Fitting a nanobody to a fungal chitin-binding protein

How does a binder grip a surface that mixes acidic side chains, aromatic rings and loops rich in serine and glycine? Acids need polar partners to make up for the water they lose, rings favor nonpolar company, and small residues leave backbone exposed for hydrogen bonding. This site, on a chitin-binding type-1 domain-containing protein from Pezizomycotina, poses all three problems.

The target sequence: MSTIPEIDVCGVNSNGNSCPGAGSGGYYYRCCSSAGHCGPKNAEQGNEMYCGAGCQPGYGLCDPDRPVPADPTTPPRISTDSTCGPIVNKRCPTGQCCSGSNFCGTGVDFCGAENWCQVNYGTCHK

The starting binder, a 114-residue nanobody: QVQLVESGGGLVQVGGSLRLSCVVSGSTFSRGSVGWYRQAPGKRREMVADINSLGSAFYAGSVKGRFTISRDNAKKTSYLQMNNVKPEDTGVYYCRLDFRAFYWGQGTQVTVSS

Backbone model:
């Protein structure tokens, strides 16, 4: 079952946690970056960010050429737990934005295009 | 309301040192990772260093061995110690907190002069 990691700490220097994968085929949150973070978190992030140079084998995958999966075809339900995006197939309540990290909120940090706001799962600033 | 405020930027001579600070308001600091990024004129913003919630640090190759990132969870502050600075270190330095969203500060200018 798909869930959104609240803290995505992974790797040799971070309690040794492994990235579990999430969403379609385990695509999201599958690679442990050199900085000890699991990703990609959303479809707009590139594979290179987490799965490329410096990726930590043994704490997830390091497969940088894997294509972004299609979003679910069923309409997303309204979130009641503040998670959102294609992994959980939830959209944010009216007036909230789905951040690039798959949580609902307000303000430029959730809603800005430069922060990977997810237009299909909430309202984003233009 | 998460807000990040960078400080400590300014003029520094080649080979010199400078310490940047990022103070984070709100209760989410200790659960998130802190990154320092920089942007030179006409270039894309690039990651310089990152420190996760457990204190493990990562550095871009261009600054490894010269810069040190740290965090003090009691003060909700991250520091970037810049040593042996080079002209290519000139730019606006931003801190970012990553917890449920990517929160950015407004930036602090660092200028390395010969």
């Amino acid at each position: 079952m798909s869930t959104i990691p609240e803290i995505d700490v992974c790797g040799v220097n971070s309690n040794g946690n492994s990235c579990p994968g999430a969403g379609s085929g385990g695509y999201y949150y599958r690679c442990c970056s050199s900085a000890g973070h699991c990703g990609p978190k959303n479809a707009e992030q590139g594979n290179e960010m987490y799965c490329g140079a410096g990726c930590q084998p043994g704490y997830g995958l390091c497969d940088p050429d894997r294509p972004v999966p299609a979003d679910p075809t069923t309409p997303p339900r309204i979130s009641t737990d503040s998670t959102c995006g294609p992994i959980v197939n939830k959209r944010c309540p009216t007036g909230q934005c789905c951040s690039g990290s798959n949580f609902c909120g307000t303000g430029v940090d959730f809603c800005g295009a430069e922060n990977w706001c997810q237009v299909n799962y909430g309202t984003c600033h233009k | 309301q998460v807000q990040l405020v960078e400080s400590g930027g300014g003029l520094v001579q080649v080979g010199g040192s400078l310490r940047l600070s990022c103070v984070v308001s709100g209760s989410t600091f200790s659960r998130g990772s802190v990154g320092w990024y920089r942007q030179a004129p006409g270039k894309r913003r690039e990651m310089v260093a990152d420190i996760n919630s457990l204190g493990s640090a990562f550095y871009a190759g261009s600054v490894k061995g010269r810069f040190t990132i740290s965090r003090d969870n009691a003060k909700k502050t991250s520091y970037l110690q810049m040593n042996n600075v080079k002209p290519e270190d000139t730019g606006v330095y931003y801190c970012r907190l990553d917890f449920r969203a990517f929160y950015w500060g407004q930036g602090t200018q660092v200028t390395v002069s010969s």

Residues are numbered sequentially along each chain, without an antibody numbering scheme. All structures and outcomes here are computational predictions, untested by experiment.

At the start, the binder's CDR2 loop lies against target V9, N13, S14 and the stretch from S34 to H37. CDR3 reaches target E6, F103, D109, F110 and W116, while R31 in CDR1 pairs with E6. Each round makes substitutions in the baseline, the best design so far.

What does L54M+R100L+A101N do to the starting design? Binder L54 rests on target V9 and S14, R100 forms a salt bridge with target E6 and touches F103, and A101 sits against target D109 and F110. The variant is predicted to bind more weakly. It has no reliable pose to inspect, so the lost positive charge is only one suspect.

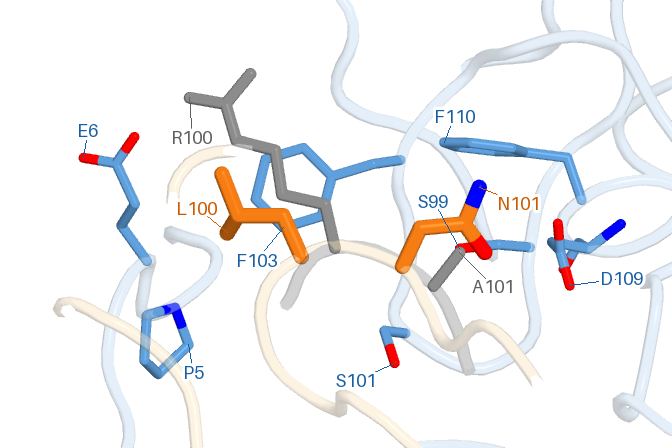
R100L+A101N overlaid on the earlier pose near target E6, F103, D109 and F110, with old side chains gray, new ones orange and target residues blue. Dashes in these pictures mark polar contacts in a single prediction; the description keeps to bonds found in a majority of the models.

How does F58W fare? The phenylalanine, in CDR2, lies on target S34 and A35. Predicted affinity rises sharply, and this becomes the baseline. Tryptophan keeps both contacts and adds a hydrogen bond to the backbone of S34. Its ring NH, a donor that phenylalanine lacks, probably helps in this pose.

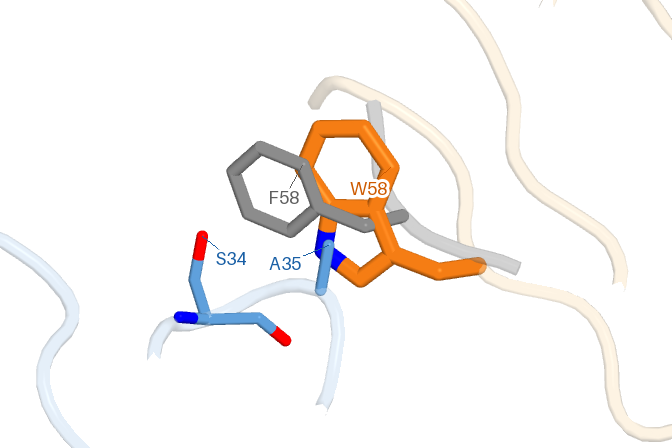
F58W beside target S34 and A35.

What about S33N+S56D+Y103W? Binder S33 grazes target V9 and H37, S56 hydrogen-bonds to the backbone of target N13, and Y103 leans on target D109 and F110. This is expected to be a much weaker binder. No dependable pose emerges, leaving the cause unresolved.

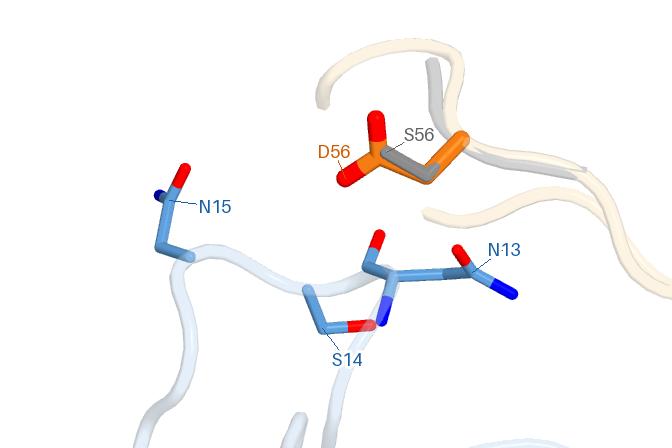
S56D overlaid on the earlier pose, near target N13, S14 and N15.

How does S56W do alone? The serine touches target N13 and bonds to its backbone. The substitution is computed to be strongly unfavorable. Tryptophan makes the same contacts and finds no new partner, so the contacts do not explain the drop, though this pose may accommodate the ring poorly.

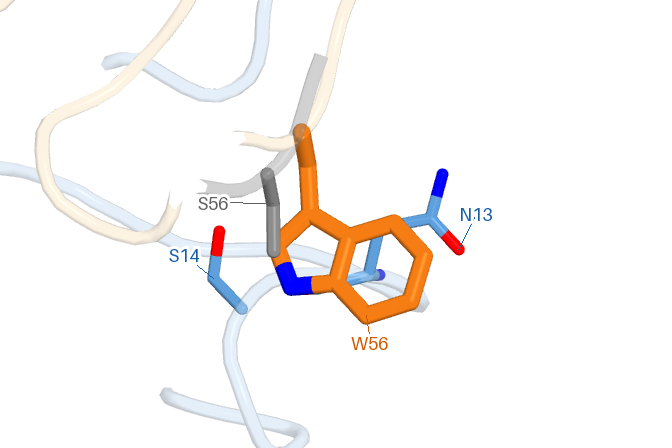
S56W next to target N13 and S14.

What happens with D50E, which lengthens an acid by one carbon? Binder D50, at the start of CDR2, hydrogen-bonds to target H37. Predicted affinity falls steeply. Glutamate keeps the bond and also presses against the histidine, with no obvious defect. Perhaps its extra reach offers too little here to pay for confining a more flexible side chain.

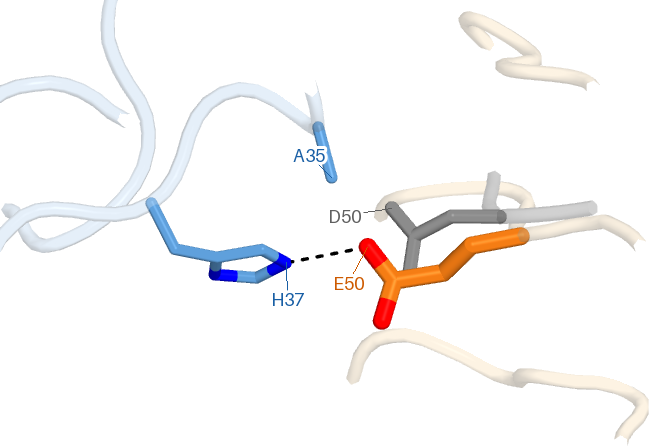
D50E with target A35 and H37.

And D50Q+L54D+D98N? Besides binder D50 and its bond to target H37, this alters L54, now only brushing target V9 and N15, and D98, which sits near the like charge of target D8. The result is a far poorer predicted binder. Removing a repulsion sounds helpful, but with three substitutions and no trustworthy pose, that effect cannot be separated out.

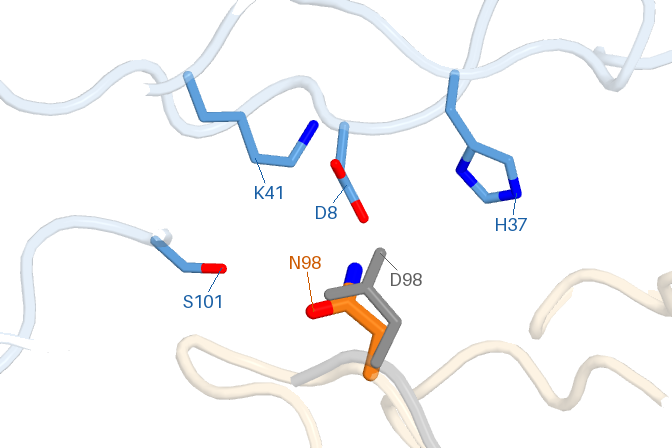
D98N overlaid on the earlier pose, among target D8, H37, K41 and S101.

Where does W58I+F102W lead? Binder W58 bonds to the backbone of target S34, while F102 in CDR3 contacts target K41 and W116 and makes a backbone hydrogen bond to N115. The pair is predicted to bind much more weakly. Isoleucine still covers S34 and A35 but cannot make the bond, and the new tryptophan loses K41. Either loss could matter.

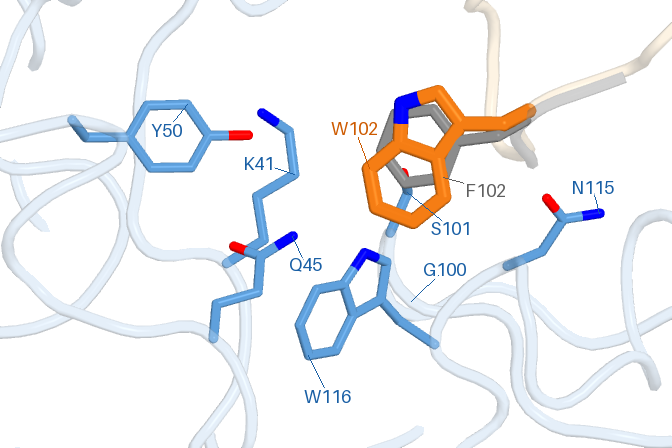
F102W near target K41, N115 and W116.

What comes of L54Y+S56W+W58L, all in CDR2? Binder L54 is barely engaged, S56 holds target N13, and W58 holds target S34 and A35. This is expected to be a stronger binder, and it becomes the baseline.

The pose shifts. Binder Y54 rests on target V9, while W56 spreads across V9, N13, S14 and G36 and bonds through its backbone to H37. Binder L58 meets target A35, H37, M49 and Y50. The framework joins in too, with binder Y37 bonding to target Q45, R45 pairing with target E44, and M47 touching target M49. Since S56W was unfavorable alone, its value seems to depend on its neighbors and the pose.

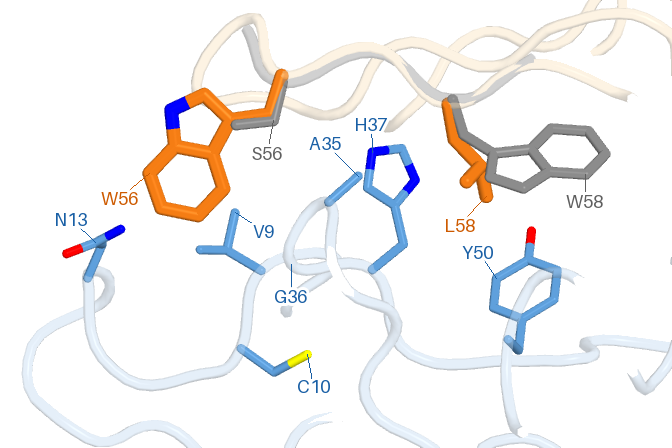
S56W+W58L near target V9, N13, A35, H37 and Y50, with the old binder overlaid on the new pose.

How does the new baseline respond to S53I+Y103K? Binder S53 hydrogen-bonds to target D8 through both side chain and backbone, and Y103 lies against target D109. Predicted affinity falls a long way. Lysine gains a salt bridge to D109, but isoleucine trades the D8 bonds for contact with target I7, and the framework links to target E44 and Q45 disappear. One new charge pair apparently cannot cover those losses.

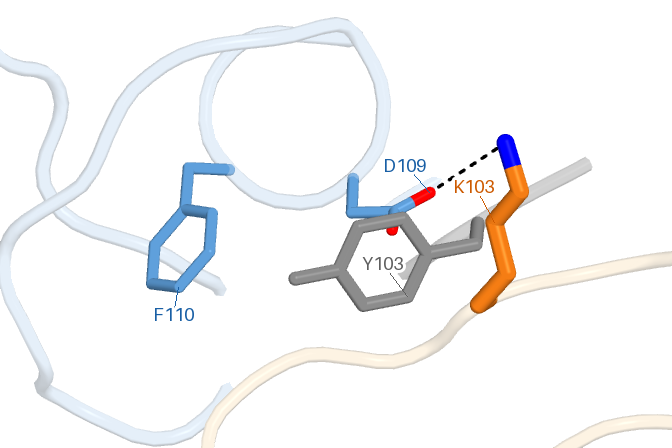
Y103K beside target D109 and F110.

What is the effect of S33L+R100Y? Binder S33 makes a backbone bond to target D8, and R100 pairs with target E6 while lying on F103. The combination is computed to be highly unfavorable. Tyrosine touches target F103 and F110 but gives up the salt bridge, and leucine contacts H37 in place of D8. Taking polar partners from two target acids is a plausible cost.

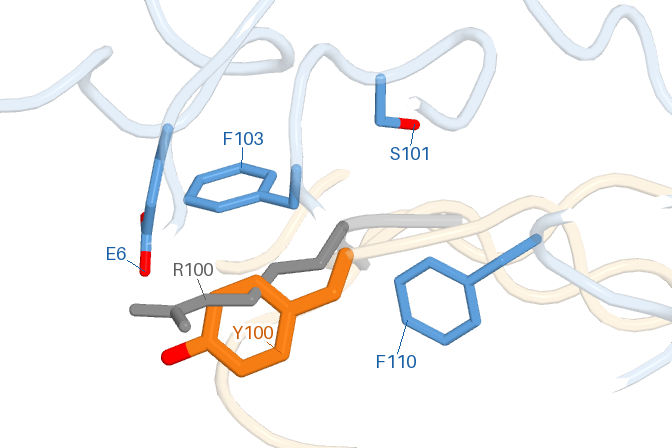
R100Y among target E6, S101, F103 and F110.

What does D50E+A57P do in this pose? Binder D50 touches and bonds to target H37, and A57 only skims target A35 and H37. The variant is predicted to bind more tightly and is carried forward.

Glutamate now hydrogen-bonds to target H37, Q45 and Y50 and forms a salt bridge with K41, though it also nears the like charge of D8. Proline adds no contacts but may stiffen the loop. Neither can take sole credit, yet the contrast with D50E alone suggests that the shifted pose puts new partners within glutamate's reach.

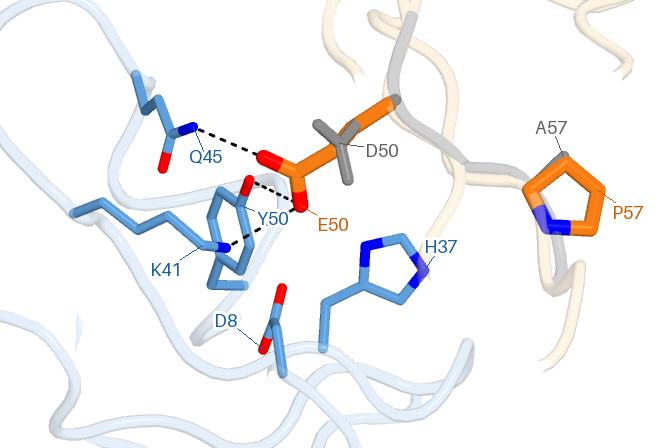
D50E+A57P with target D8, H37, K41, Q45 and Y50.

How about S33G+N52T? Binder S33 now hydrogen-bonds to target D8, and N52 bonds to the backbone of target D8 and G36 while touching H37. This is a much poorer predicted binder. Both replacements barely reach the target and all those bonds vanish, probably because glycine has no hydroxyl and threonine lacks the reach of asparagine's amide.

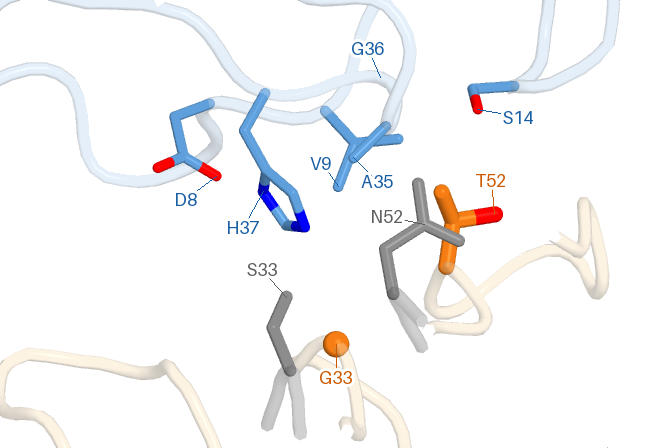
S33G+N52T near target D8, G36 and H37.

What follows from S53A+L58Y+Y103D? Binder S53 now only grazes target I7 and V9, L58 nestles among target S33, A35, H37, M49 and Y50, and Y103 touches target D109. Predicted affinity drops sharply. Tyrosine keeps the leucine's partners and adds a bond to the backbone of M49, but the other two positions disengage. The pose moves, breaking the salt bridges from binder R31 and R45. Repulsion between the new aspartate and D109 may contribute.

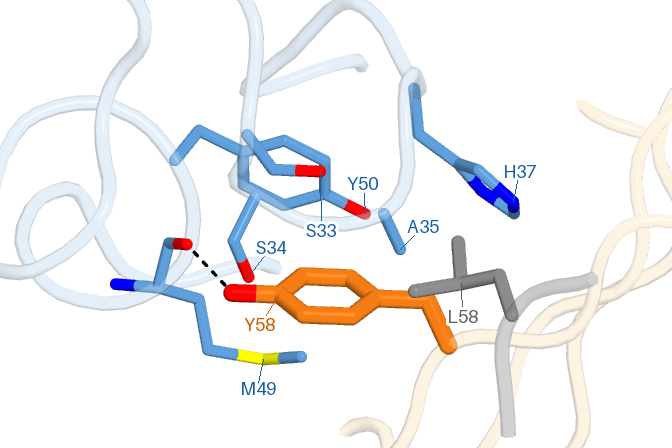
L58Y amid target S33, A35, H37, M49 and Y50.

What does W56G do by itself? The binder's tryptophan covers target V9, N13, S14 and G36. The variant is expected to be a far weaker binder. Glycine retains only the backbone bond to target H37, which suggests that the large ring provides real support in this pose, unlike in the earlier one.

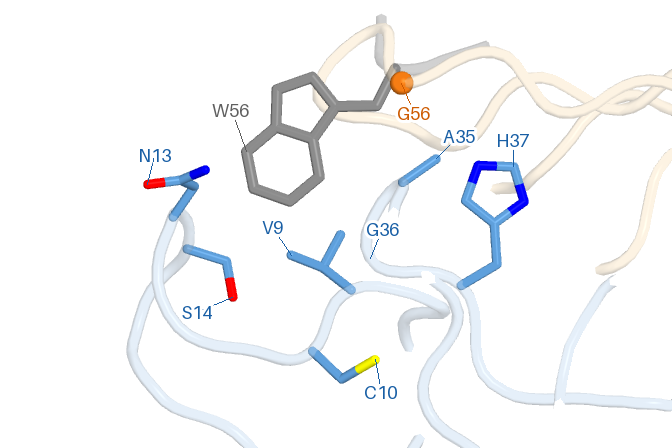
W56G near target V9, N13, S14, G36 and H37.

How does R31S+S53D+A101G compare? Binder R31 pairs with target E6, S53 is at the fringe of the interface, and A101 touches target D109 and F110. The set is computed to be very unfavorable. Serine loses the salt bridge, aspartate rests on target I7, and glycine swaps its packing for a backbone bond to target S101. Shifting toward negative charge beside an acidic stretch is one likely penalty.

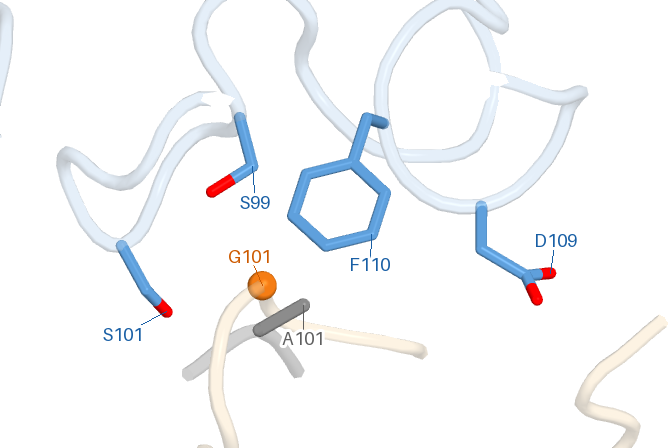
A101G with target S99, S101, D109 and F110.

What about Y59K+A101V+F102Y? Binder Y59 brushes target M49, A101 sits on target D109 and F110, and F102 lies against target G100 and W116. The design is predicted to bind far more weakly. Valine adds target S99 and tyrosine adds a bond to the backbone of G100, while binder K59 and A60 lose touch with M49. These modest differences do not readily account for so large a fall.

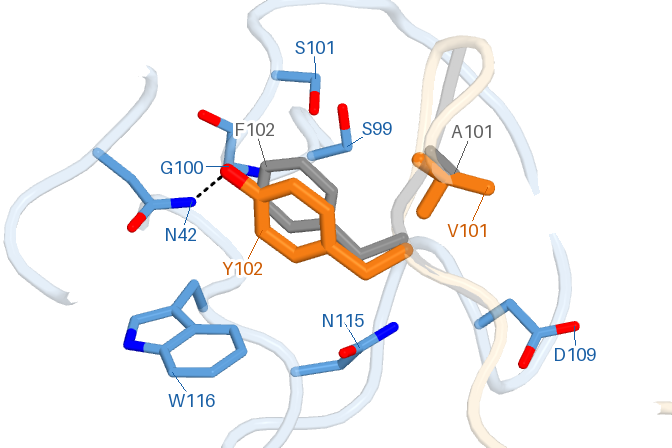
A101V+F102Y near target S99, G100, D109 and W116.

How does F102L fare alone? Along with touching target G100 and W116, the phenylalanine makes a backbone bond to N115. Predicted affinity falls substantially. Leucine still reaches G100 and W116, but the N115 bond goes, and binder W104 loses target E44 and N115. The phenyl ring may help seat this end of CDR3, although tryptophan and tyrosine also appeared only in unfavorable combinations.

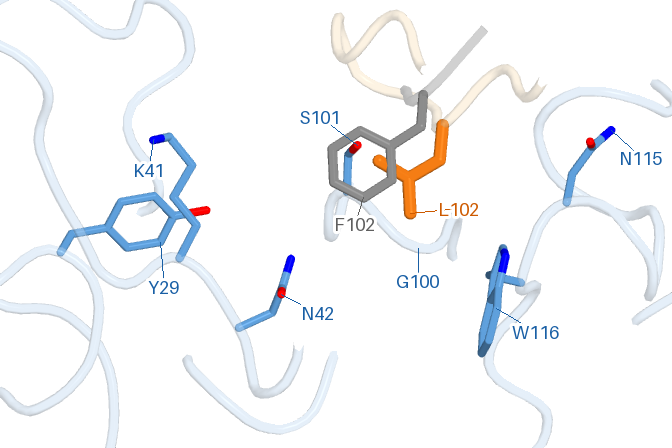
F102L among target G100, S101, N115 and W116.

What happens when E50D+W56S restores two starting residues? Binder E50 links target H37, K41, Q45 and Y50, and W56 covers the patch around target V9. The outcome is a much poorer predicted binder. Aspartate holds only H37, and serine contacts A35 and H37 but leaves the patch. Residues that served the original pose seem too short for this one.

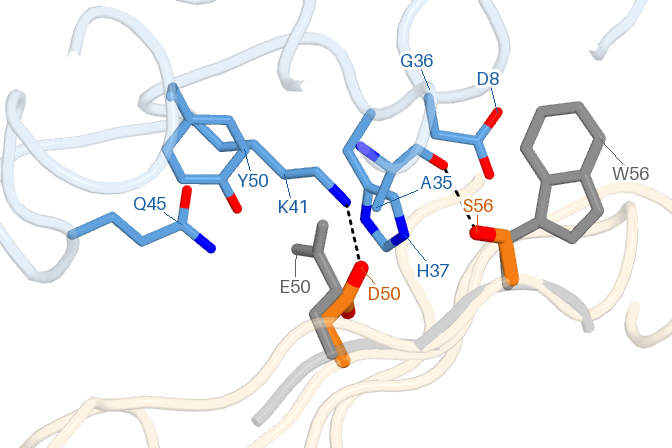
E50D+W56S near target A35, H37, K41, Q45 and Y50.

Where does Y59F+R100Q+Y103W lead? Binder Y59 skims target M49, R100 pairs with target E6 and lies on F103 and F110, and Y103 touches target D109. This is expected to be a much weaker binder. Phenylalanine changes little, glutamine adds target I4 and I7, and tryptophan bonds to target N115. However, the salt bridges from binder R100 and R31 to E6 and from R96 to E44 all disappear, which probably outweighs the gains.

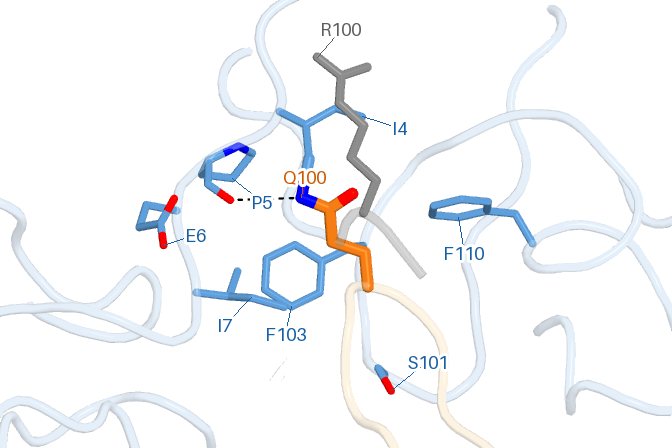
R100Q with target I4, E6, I7, F103 and F110.

The best design overall carries D50E+L54Y+S56W+A57P+F58L relative to the start. It has a confidently modelled interface and is predicted to bind far more tightly.

Its sequence: QVQLVESGGGLVQVGGSLRLSCVVSGSTFSRGSVGWYRQAPGKRREMVAEINSYGWPLYAGSVKGRFTISRDNAKKTSYLQMNNVKPEDTGVYYCRLDFRAFYWGQGTQVTVSS

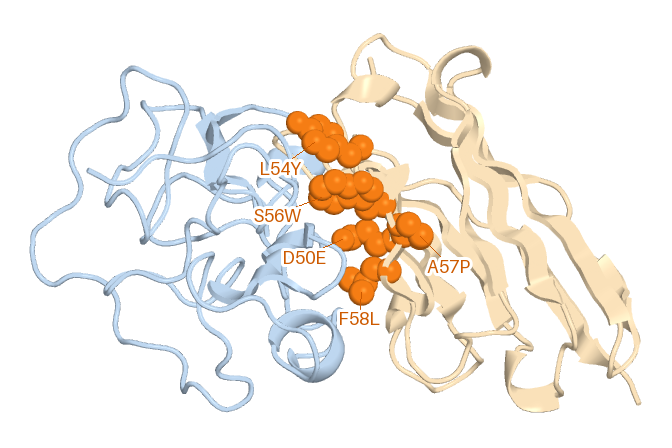
The final complex, with the target pale blue, the binder pale orange and side chains that differ from the start shown as orange spheres.

For this target, the predictions favor a CDR2 whose residues are chosen together. Binder position 50 suits an acid long enough to reach target K41, Q45 and Y50 as well as H37. Position 56 suits a broad ring over target V9, N13, S14 and G36, alongside tyrosine at 54, proline at 57 and a compact hydrophobic leucine at 58 facing target M49 and Y50. These preferences belong to the shifted pose, since E50 and W56 are each unfavorable in the earlier one.

Elsewhere, the predictions favor keeping arginines at binder 31 and 100 for target E6, and at 45 and 96 for target E44. Binder S33 and N52 supply hydrogen bonds around target D8, A101 fits against target D109 and F110, and F102 lies on target W116. They argue against shrinking binder W56 or swapping F102 for leucine and, less directly, against removing those arginines or adding acids near target E6 and D109. An extra contact is not enough on its own, as several variants gain one and still lose predicted affinity.